Client: The target is isoprenyl transferase: MNNGKVPTHIAIIMDGNGRWAEQRGFPRLSGHQAGADSIRECIEVCGKIGVQYLTLYAFSSENWKRPSVEVKGLMDLLERFLRESIEEMIHQEVRLYAIGHLQDLPATCRHLLEKARERTASNRGITLVLALSYSSRMEIVDAARRIVQAVQDGQVDMDQIDDQLFGNYLYTQGIPDPDLLIRTSGEIRLSNFLLWQSSYTLWTSMVAAAVAMGNSDG

The starting minibinder is: MYVTDLIPESPEVTDDDLAAAVVRYLRALRRYVDSDDPGNNFASIALRLEGLEIPGVRVVVTEVN

The two are predicted to dock like this:
């Protein structure tokens, strides 16, 4: 499967120039501010390629630590994206799914997300997976807790716990591991994103190229 | 020496430009997927796409972890 011409699952981190700008002494800009039009085009092109799952790291659990005005702006952007994109998703047969601690989101975002998920559930095209309030480490902790509970309830024998069974308790149950991860920064770490699922994922980075010009003030 | 002689054609790459670069990369991937080359798989295609020309952007393929 990983050797086919069509990747089954593409994951994207749009963290942008933030790290690049810091290296050059400019104010930091977050990659999660990528334009909605580019996101819609990614969905469309992936669908035409034949990709079955597209996962976007839209809001990490660590992003809650940003200033409250910035967090509110990101939540307003998410709300606007959901409102503006739902009819196009239905038209393009896109199925919406979300992973993460979704209860942490504002009620309006949760409501819109649930409505979009319900309205797209029977769609037959690409599945868009939004990682929101997502921490891979917490996903693993949550899976461990659910497995312990399942053992205590007699649903699982302890000696049957292996990597395949563990994977069934992750938020991504039923979704194959990503074949390709695309990142828009020079950061090569996984940044707490799909740590379990990305063990064999090929990584491609879009890095802003430095221009080797003369001295400063030129 | 003149300041105007030192004005470089430097790309100011924004977050929107990087997002557009992802779209351009995906369109190039589609072209290879649609090709009749029976020896291609997406991993070999991804390595080939490291040479994709996107103004102001470098495409780098690495192994995760």
């Amino acid at each position: 499967m990983n050797n086919g011409k069509v990747p089954t699952h593409i994951a994207i981190i749009m963290d942008g120039n933030g790290r690049w700008a810091e290296q050059r002494g400019f104010p930091r800009l977050s990659g999660h501010q990528a334009g909605a039009d580019s996101i819609r085009e990614c969905i469309e092109v992936c669908g035409k390629i034949g990709v079955q799952y597209l996962t976007l790291y839209a809001f990490s659990s660590e992003n809650w630590k940003r200033p409250s005005v910035e967090v509110k702006g990101l939540m307003d952007l998410l709300e606007r994206f959901l409102r503006e994109s739902i009819e196009e998703m239905i038209h393009q047969e896109v199925r919406l799914y979300a992973i993460g601690h979704l209860q942490d989101l504002p009620a309006t975002c949760r409501h819109l997300l649930e409505k979009a998920r319900e309205r797209t559930a029977s769609n037959r095209g690409i599945t868009l997976v939004l990682a929101l309030s997502y921490s891979s480490r917490m996903e693993i902790v949550d899976a461990a807790r659910r497995i312990v509970q399942a053992v205590q309830d007699g649903q699982v024998d302890m000696d049957q716990i292996d990597d395949q069974l563990f994977g069934n308790y992750l938020y991504t149950q039923g979704i194959p591991d990503p074949d390709l991860l695309i990142r828009t920064s020079g950061e090569i770490r996984l940044s707490n994103f799909l740590l379990w699922q990305s063990s064999y994922t090929l990584w491609t980075s879009m890095v802003a190229a430095a221009v080797a010009m003369g001295n400063s003030d030129g | 020496m003149y300041v105007t002689d030192l004005i470089p054609e430097s790309p100011e790459v924004t977050d929107d430009d990087l997002a557009a670069a992802v779209v351009r990369y995906l369109r190039a991937l589609r072209r290879y997927v649609d090709s009749d080359d029976p020896g291609n798989n997406f991993a070999s295609i991804a390595l080939r796409l490291e040479g994709l020309e996107i103004p102001g952007v470098r495409v780098v393929v690495t192994e995760v972890n």

Consultant: All structures and binding outcomes here are computed, with nothing measured in a laboratory.

Client: What does Phe42Asn do to the binder in the first round?

Consultant: Predicted affinity decreases sharply. Phe42, in the binder's second helix, rests against target Asn2, Pro7 and Asp179 and forms a backbone hydrogen bond with target Gly4. The variant has no reliable placement, perhaps because asparagine is too small and polar to replace the ring.

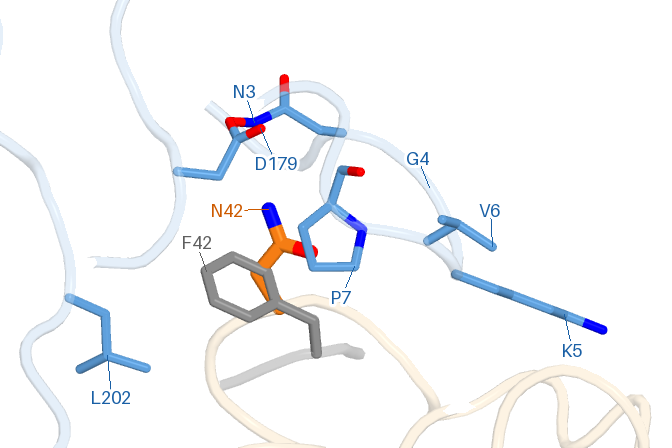
Phe42Asn near target Gly4, Pro7 and Asp179, with the old side chain gray, the new one orange and target residues blue. These views use one predicted model apiece and draw its polar contacts as dashes; the text counts only contacts that most of the models share.

Client: And Leu18Thr/Ala19Thr/Leu29Val?

Consultant: This is a far poorer predicted binder than the start. In the binder's first helix, Leu18 meets target Gly16, Asn17 and Thr184, Ala19 meets target Met14, and Leu29 meets target Ile49. No dependable complex emerges afterward. Three beta-branched residues may weaken the helix, though their effects cannot be separated.

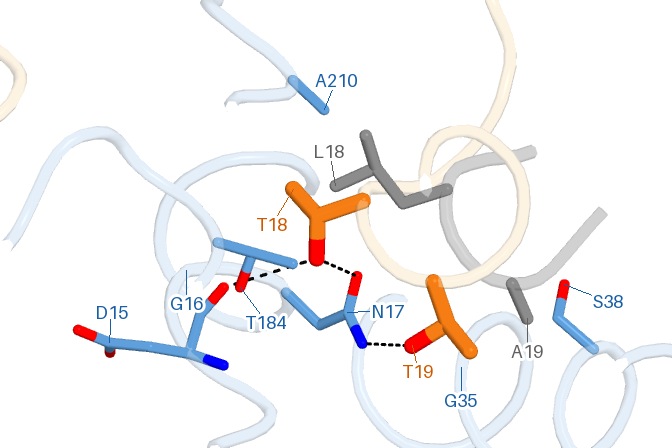
Leu18Thr/Ala19Thr near target Gly16, Asn17 and Thr184.

Client: What about Phe42His?

Consultant: It underperforms the start in silico. Histidine keeps target Gly4, Pro7 and Asp179 but loses Asn2, and binder Val33 loses its backbone hydrogen bond to target Lys5. The penalty is milder than asparagine's, suggesting that a polar ring partly replaces phenylalanine.

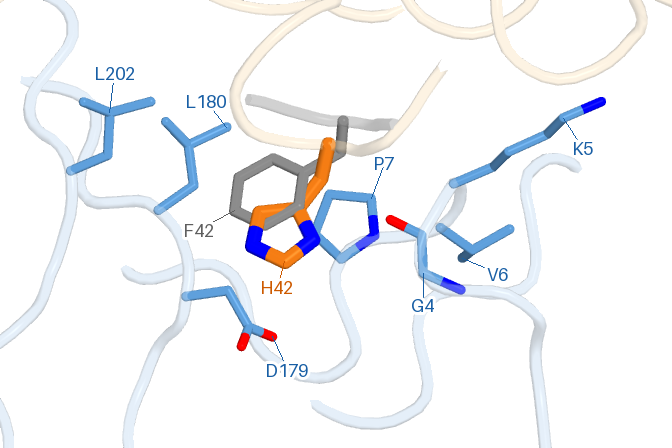
Phe42His beside target Gly4, Pro7 and Asp179.

Client: How does Tyr2Phe fare?

Consultant: Predicted affinity increases, making this the best design so far. Neither ring, in the binder's first strand, touches the target consistently, so direct contacts do not explain the gain. Elsewhere, binder Leu29 and Val33 pick up target Pro7 and Val6 respectively, while contacts with target Asn2 and Asn3 disappear.

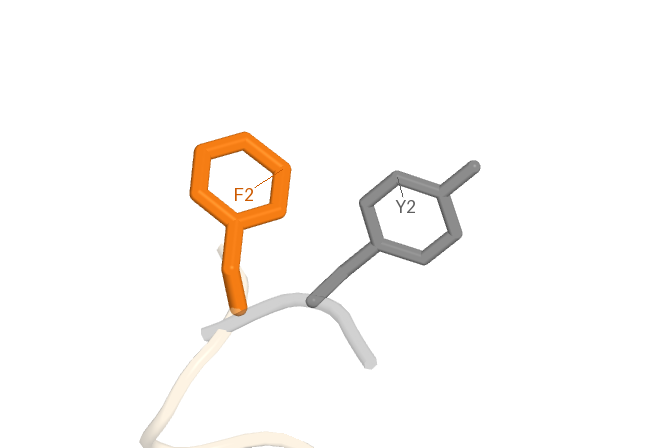
Tyr2Phe, with the old binder overlaid on the new pose and no target residue near enough to draw.

Client: With Phe2 carried forward, what about Arg30Val/Phe42Ile/Val61Ile?

Consultant: The combination is predicted to be severely damaging. Binder Arg30 lies against target Lys48 and Ile49, and binder Phe42 and Val61 both reach target Leu202; the variant cannot be placed with confidence. Losing the Phe42 ring is a plausible cause, but any of the substitutions could contribute.

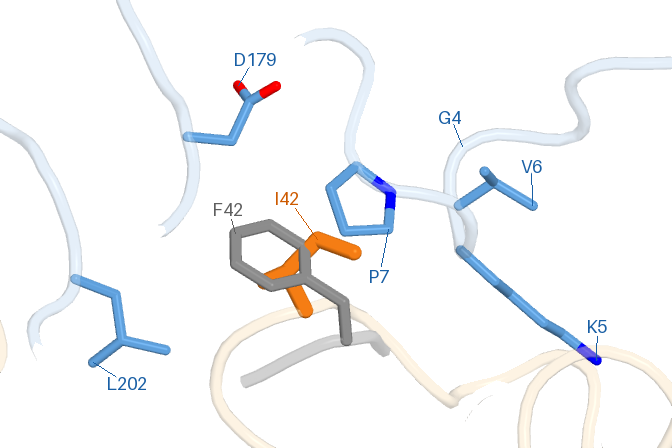
Phe42Ile near target Lys5, Pro7, Asp179 and Leu202.

Client: And Arg30Leu alone?

Consultant: Predicted affinity decreases steeply. This first-helix position still touches target Lys48 and Ile49, and binder Leu18 loses target Gly16. Removing a positive charge beside a lysine looks helpful on paper, so the local contacts leave the drop unexplained.

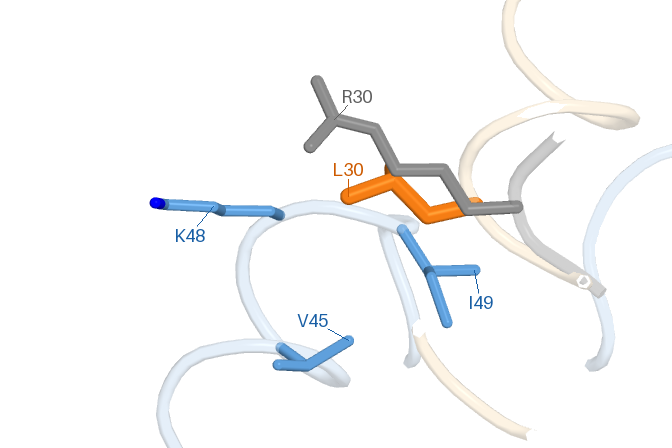
Arg30Leu beside target Val45, Lys48 and Ile49.

Client: What happens with Ala43Leu?

Consultant: It gives a poorer predicted binder. Alanine in the second helix only grazes target Leu202, whereas leucine settles against it. That added hydrophobic contact does not account for the decline.

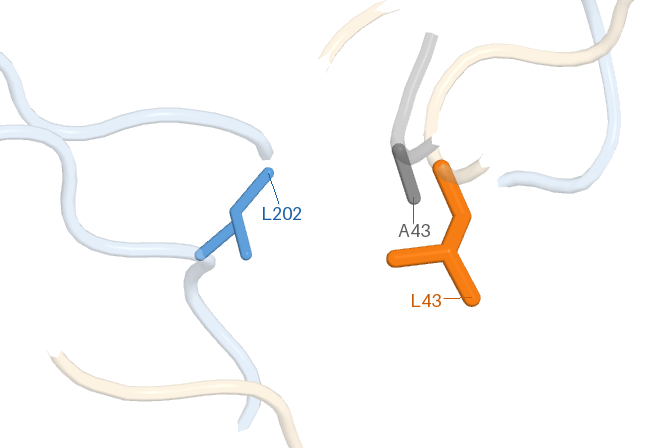
Ala43Leu beside target Leu202.

Client: How about Leu18Asn?

Consultant: It underperforms badly in silico. Leucine sits among target Gly16, Asn17, Thr184 and Met206, while asparagine leaves the binder's position uncertain. A polar amide probably cannot supply the same nonpolar packing.

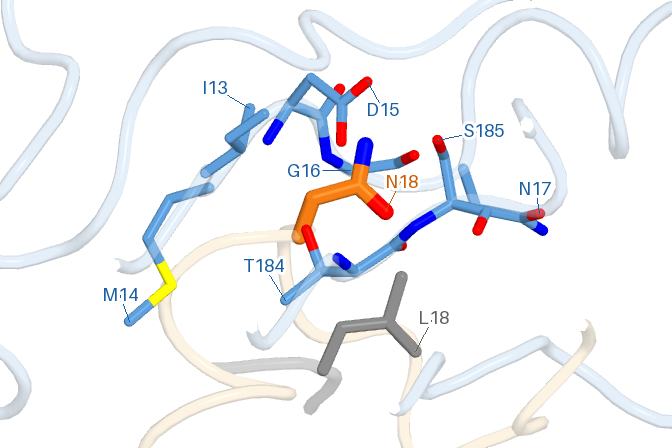
Leu18Asn, overlaid on the earlier pose, near target Gly16, Asn17 and Thr184.

Client: What does Pro11Ile do?

Consultant: Predicted affinity decreases greatly. The binder's loop proline has no lasting target contact, while isoleucine reaches target Val211 and Met213. Proline's constraint on the loop may matter more than the extra packing.

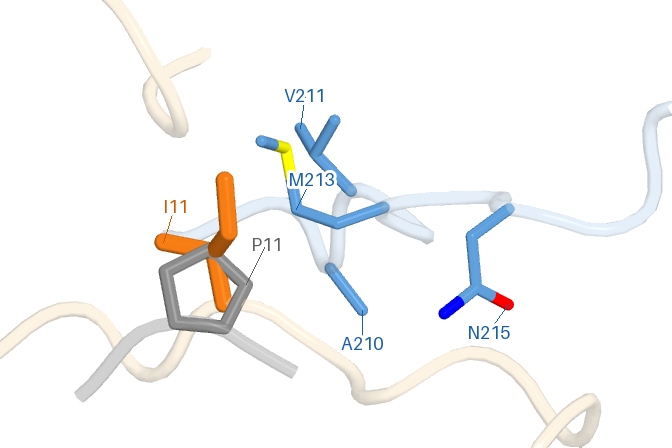
Pro11Ile near target Val211 and Met213.

Client: And Val60Lys?

Consultant: It outperforms the best design so far by a wide margin in silico and is carried forward. Val60, in the binder's second strand, forms a backbone hydrogen bond with target Ser205; lysine has no persistent target partner. The binder shifts, and in its first strand Phe2 now pairs with the backbone of target Asp179 and Leu181, while Met1 leans on that aspartate. Lysine, less suited to strands than valine, may discourage the old pairing in favor of this one.

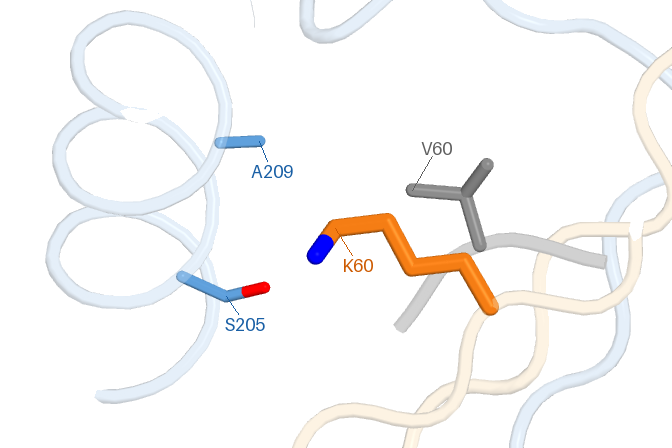
Val60Lys with target Ser205 and Ala209.

Client: What comes of Glu9Leu/Arg30His/Asn40Leu?

Consultant: The set is predicted to be advantageous, and all three are kept. In the binder's loops, position 9 gives up a faint contact with target Trp20, and position 40 loosens against target Lys5. His30 retains target Lys48 and Ile49 without arginine's like-charge pairing. Charge relief alone is a doubtful explanation, since Arg30Leu also provides it, and no substitution can be credited individually.

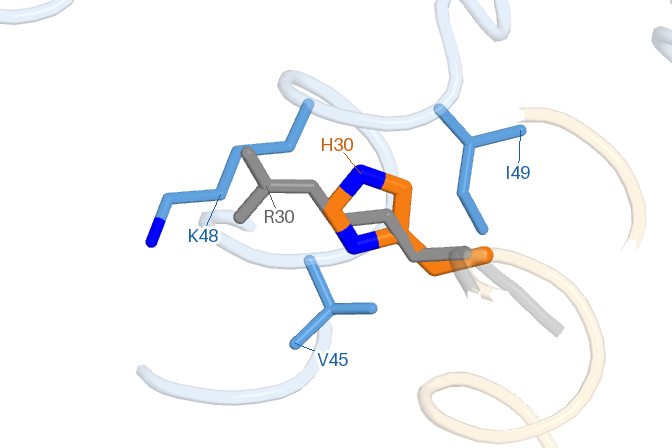
Arg30His beside target Val45, Lys48 and Ile49.

Client: How does Val33Gln compare?

Consultant: Predicted affinity decreases. Valine, late in the binder's first helix, touches target Lys5 and Val6; glutamine keeps Val6 but trades Lys5 for Ile49. A compact nonpolar side chain may fit this target loop better.

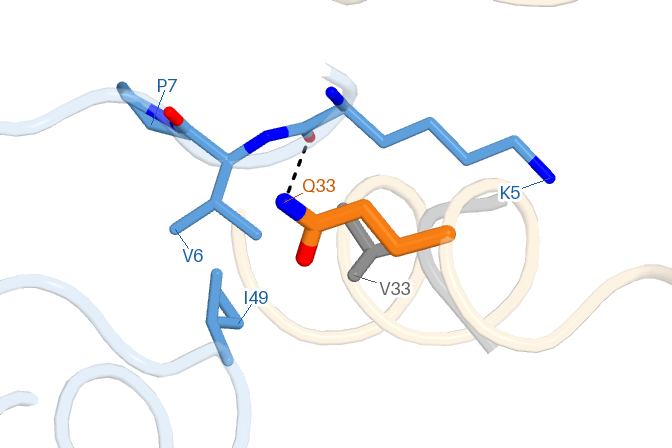
Val33Gln near target Lys5, Val6 and Ile49.

Client: What about Val3Met?

Consultant: That is predicted to be highly damaging. Valine in the binder's first strand lies against target Leu181, and methionine yields no trustworthy arrangement. A long, flexible side chain may support strand pairing less well than a beta-branched one.

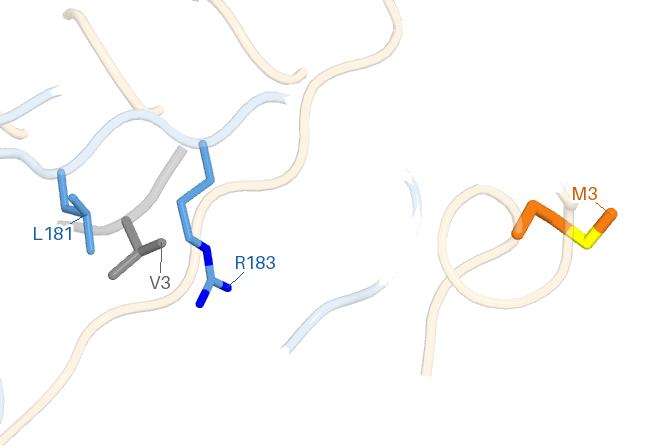
Val3Met, overlaid on the earlier pose, near target Leu181 and Arg183.

Client: And Asp5Met/Ile45Gln/Val64Leu?

Consultant: The result is a much poorer predicted binder. First-strand position 5 exchanges a salt bridge with target Arg183 for packing against Gly186 and Ile188. Second-helix position 45 nearly loses target Lys5, second-strand position 64 goes from brushing target Ser198 to contacting Thr201, and the binder shifts. The lost salt bridge is a reasonable suspect, but this round does not isolate it.

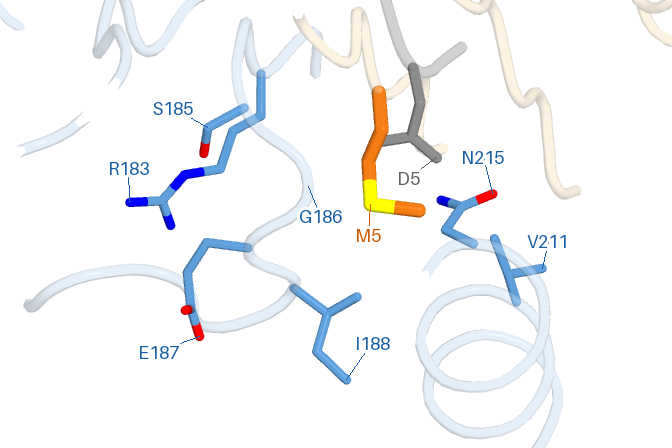
Asp5Met near target Arg183, Gly186 and Ile188.

Client: What does Tyr25Ile change?

Consultant: It underperforms in silico. Tyrosine reaches from the binder's first helix to target Ile182, which isoleucine scarcely touches, and binder Phe42 loses target Leu180. The ring's reach seems useful here.

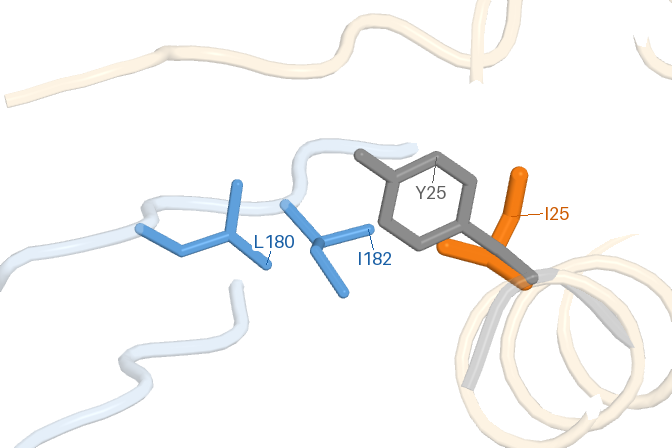
Tyr25Ile near target Leu180 and Ile182.

Client: How does Leu18His do?

Consultant: Predicted affinity decreases. Both side chains meet target Thr184, so the contacts offer no clear reason. Together with Leu18Asn, the result suggests a preference for a nonpolar residue.

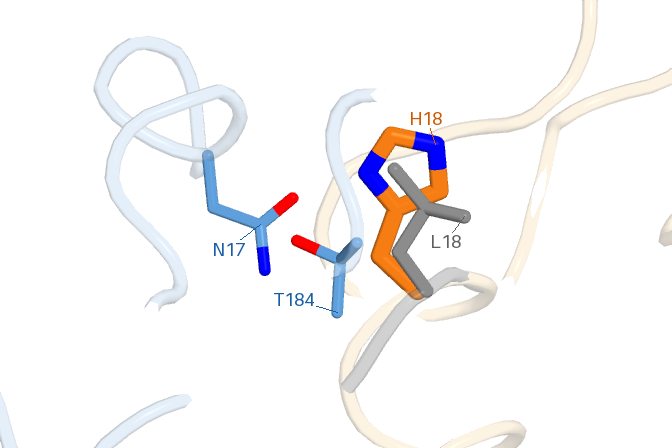
Leu18His beside target Asn17 and Thr184.

Client: And Val3Ile?

Consultant: It is predicted to be tolerated, with essentially no change, so Val3 stays. Isoleucine preserves the contact with target Leu181 and, unlike methionine, shares valine's beta branching, which may be why it fits.

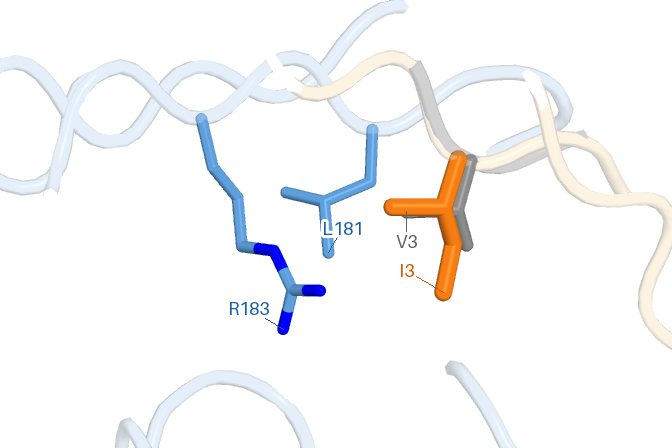
Val3Ile beside target Leu181 and Arg183.

Client: Which design is best overall?

Consultant: The one carrying Tyr2Phe/Glu9Leu/Arg30His/Asn40Leu/Val60Lys, a far better predicted binder than the start, with a confidently modelled interface: MFVTDLIPLSPEVTDDDLAAAVVRYLRALHRYVDSDDPGLNFASIALRLEGLEIPGVRVKVTEVN

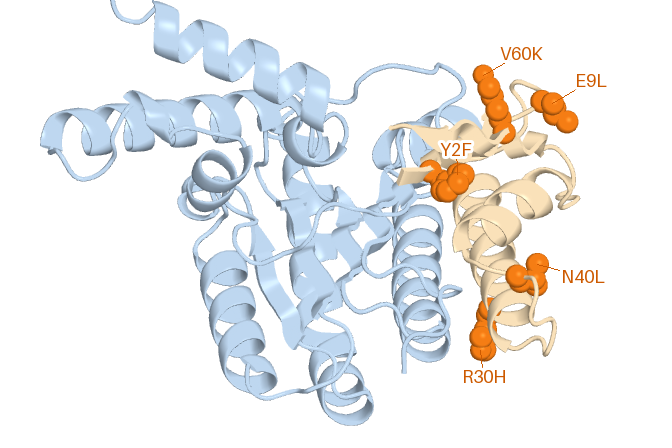
The final complex, with the target pale blue, the binder pale orange and side chains that differ from the start as orange spheres.

Client: What does this target want from a binder?

Consultant: The predictions favor a first strand whose Phe2, Thr4 and Leu6 pair with the target backbone along Asp179, Leu181 and Arg183. Valine or isoleucine suits binder position 3, and Asp5 supplies a salt bridge to target Arg183. This arrangement appears with binder Lys60, although that residue makes no stable contact itself.

On the binder's first helix, they favor nonpolar Leu18 against target Thr184, a large ring at 25 against target Ile182, and compact Val33 against target Lys5 and Val6. Binder Val22, Val23, Leu26 and Leu29 add modelled packing, Arg27 pairs with target Glu41, and His30 lies by target Lys48 and Ile49. On the second helix, phenylalanine is preferred at 42, between target Pro7 and Asp179.

The predictions argue against polar replacements at binder positions 18, 33 and 42, methionine at 3, leucine at 30 or 43, and isoleucine at 11 or 25, even where a substitution adds hydrophobic contact.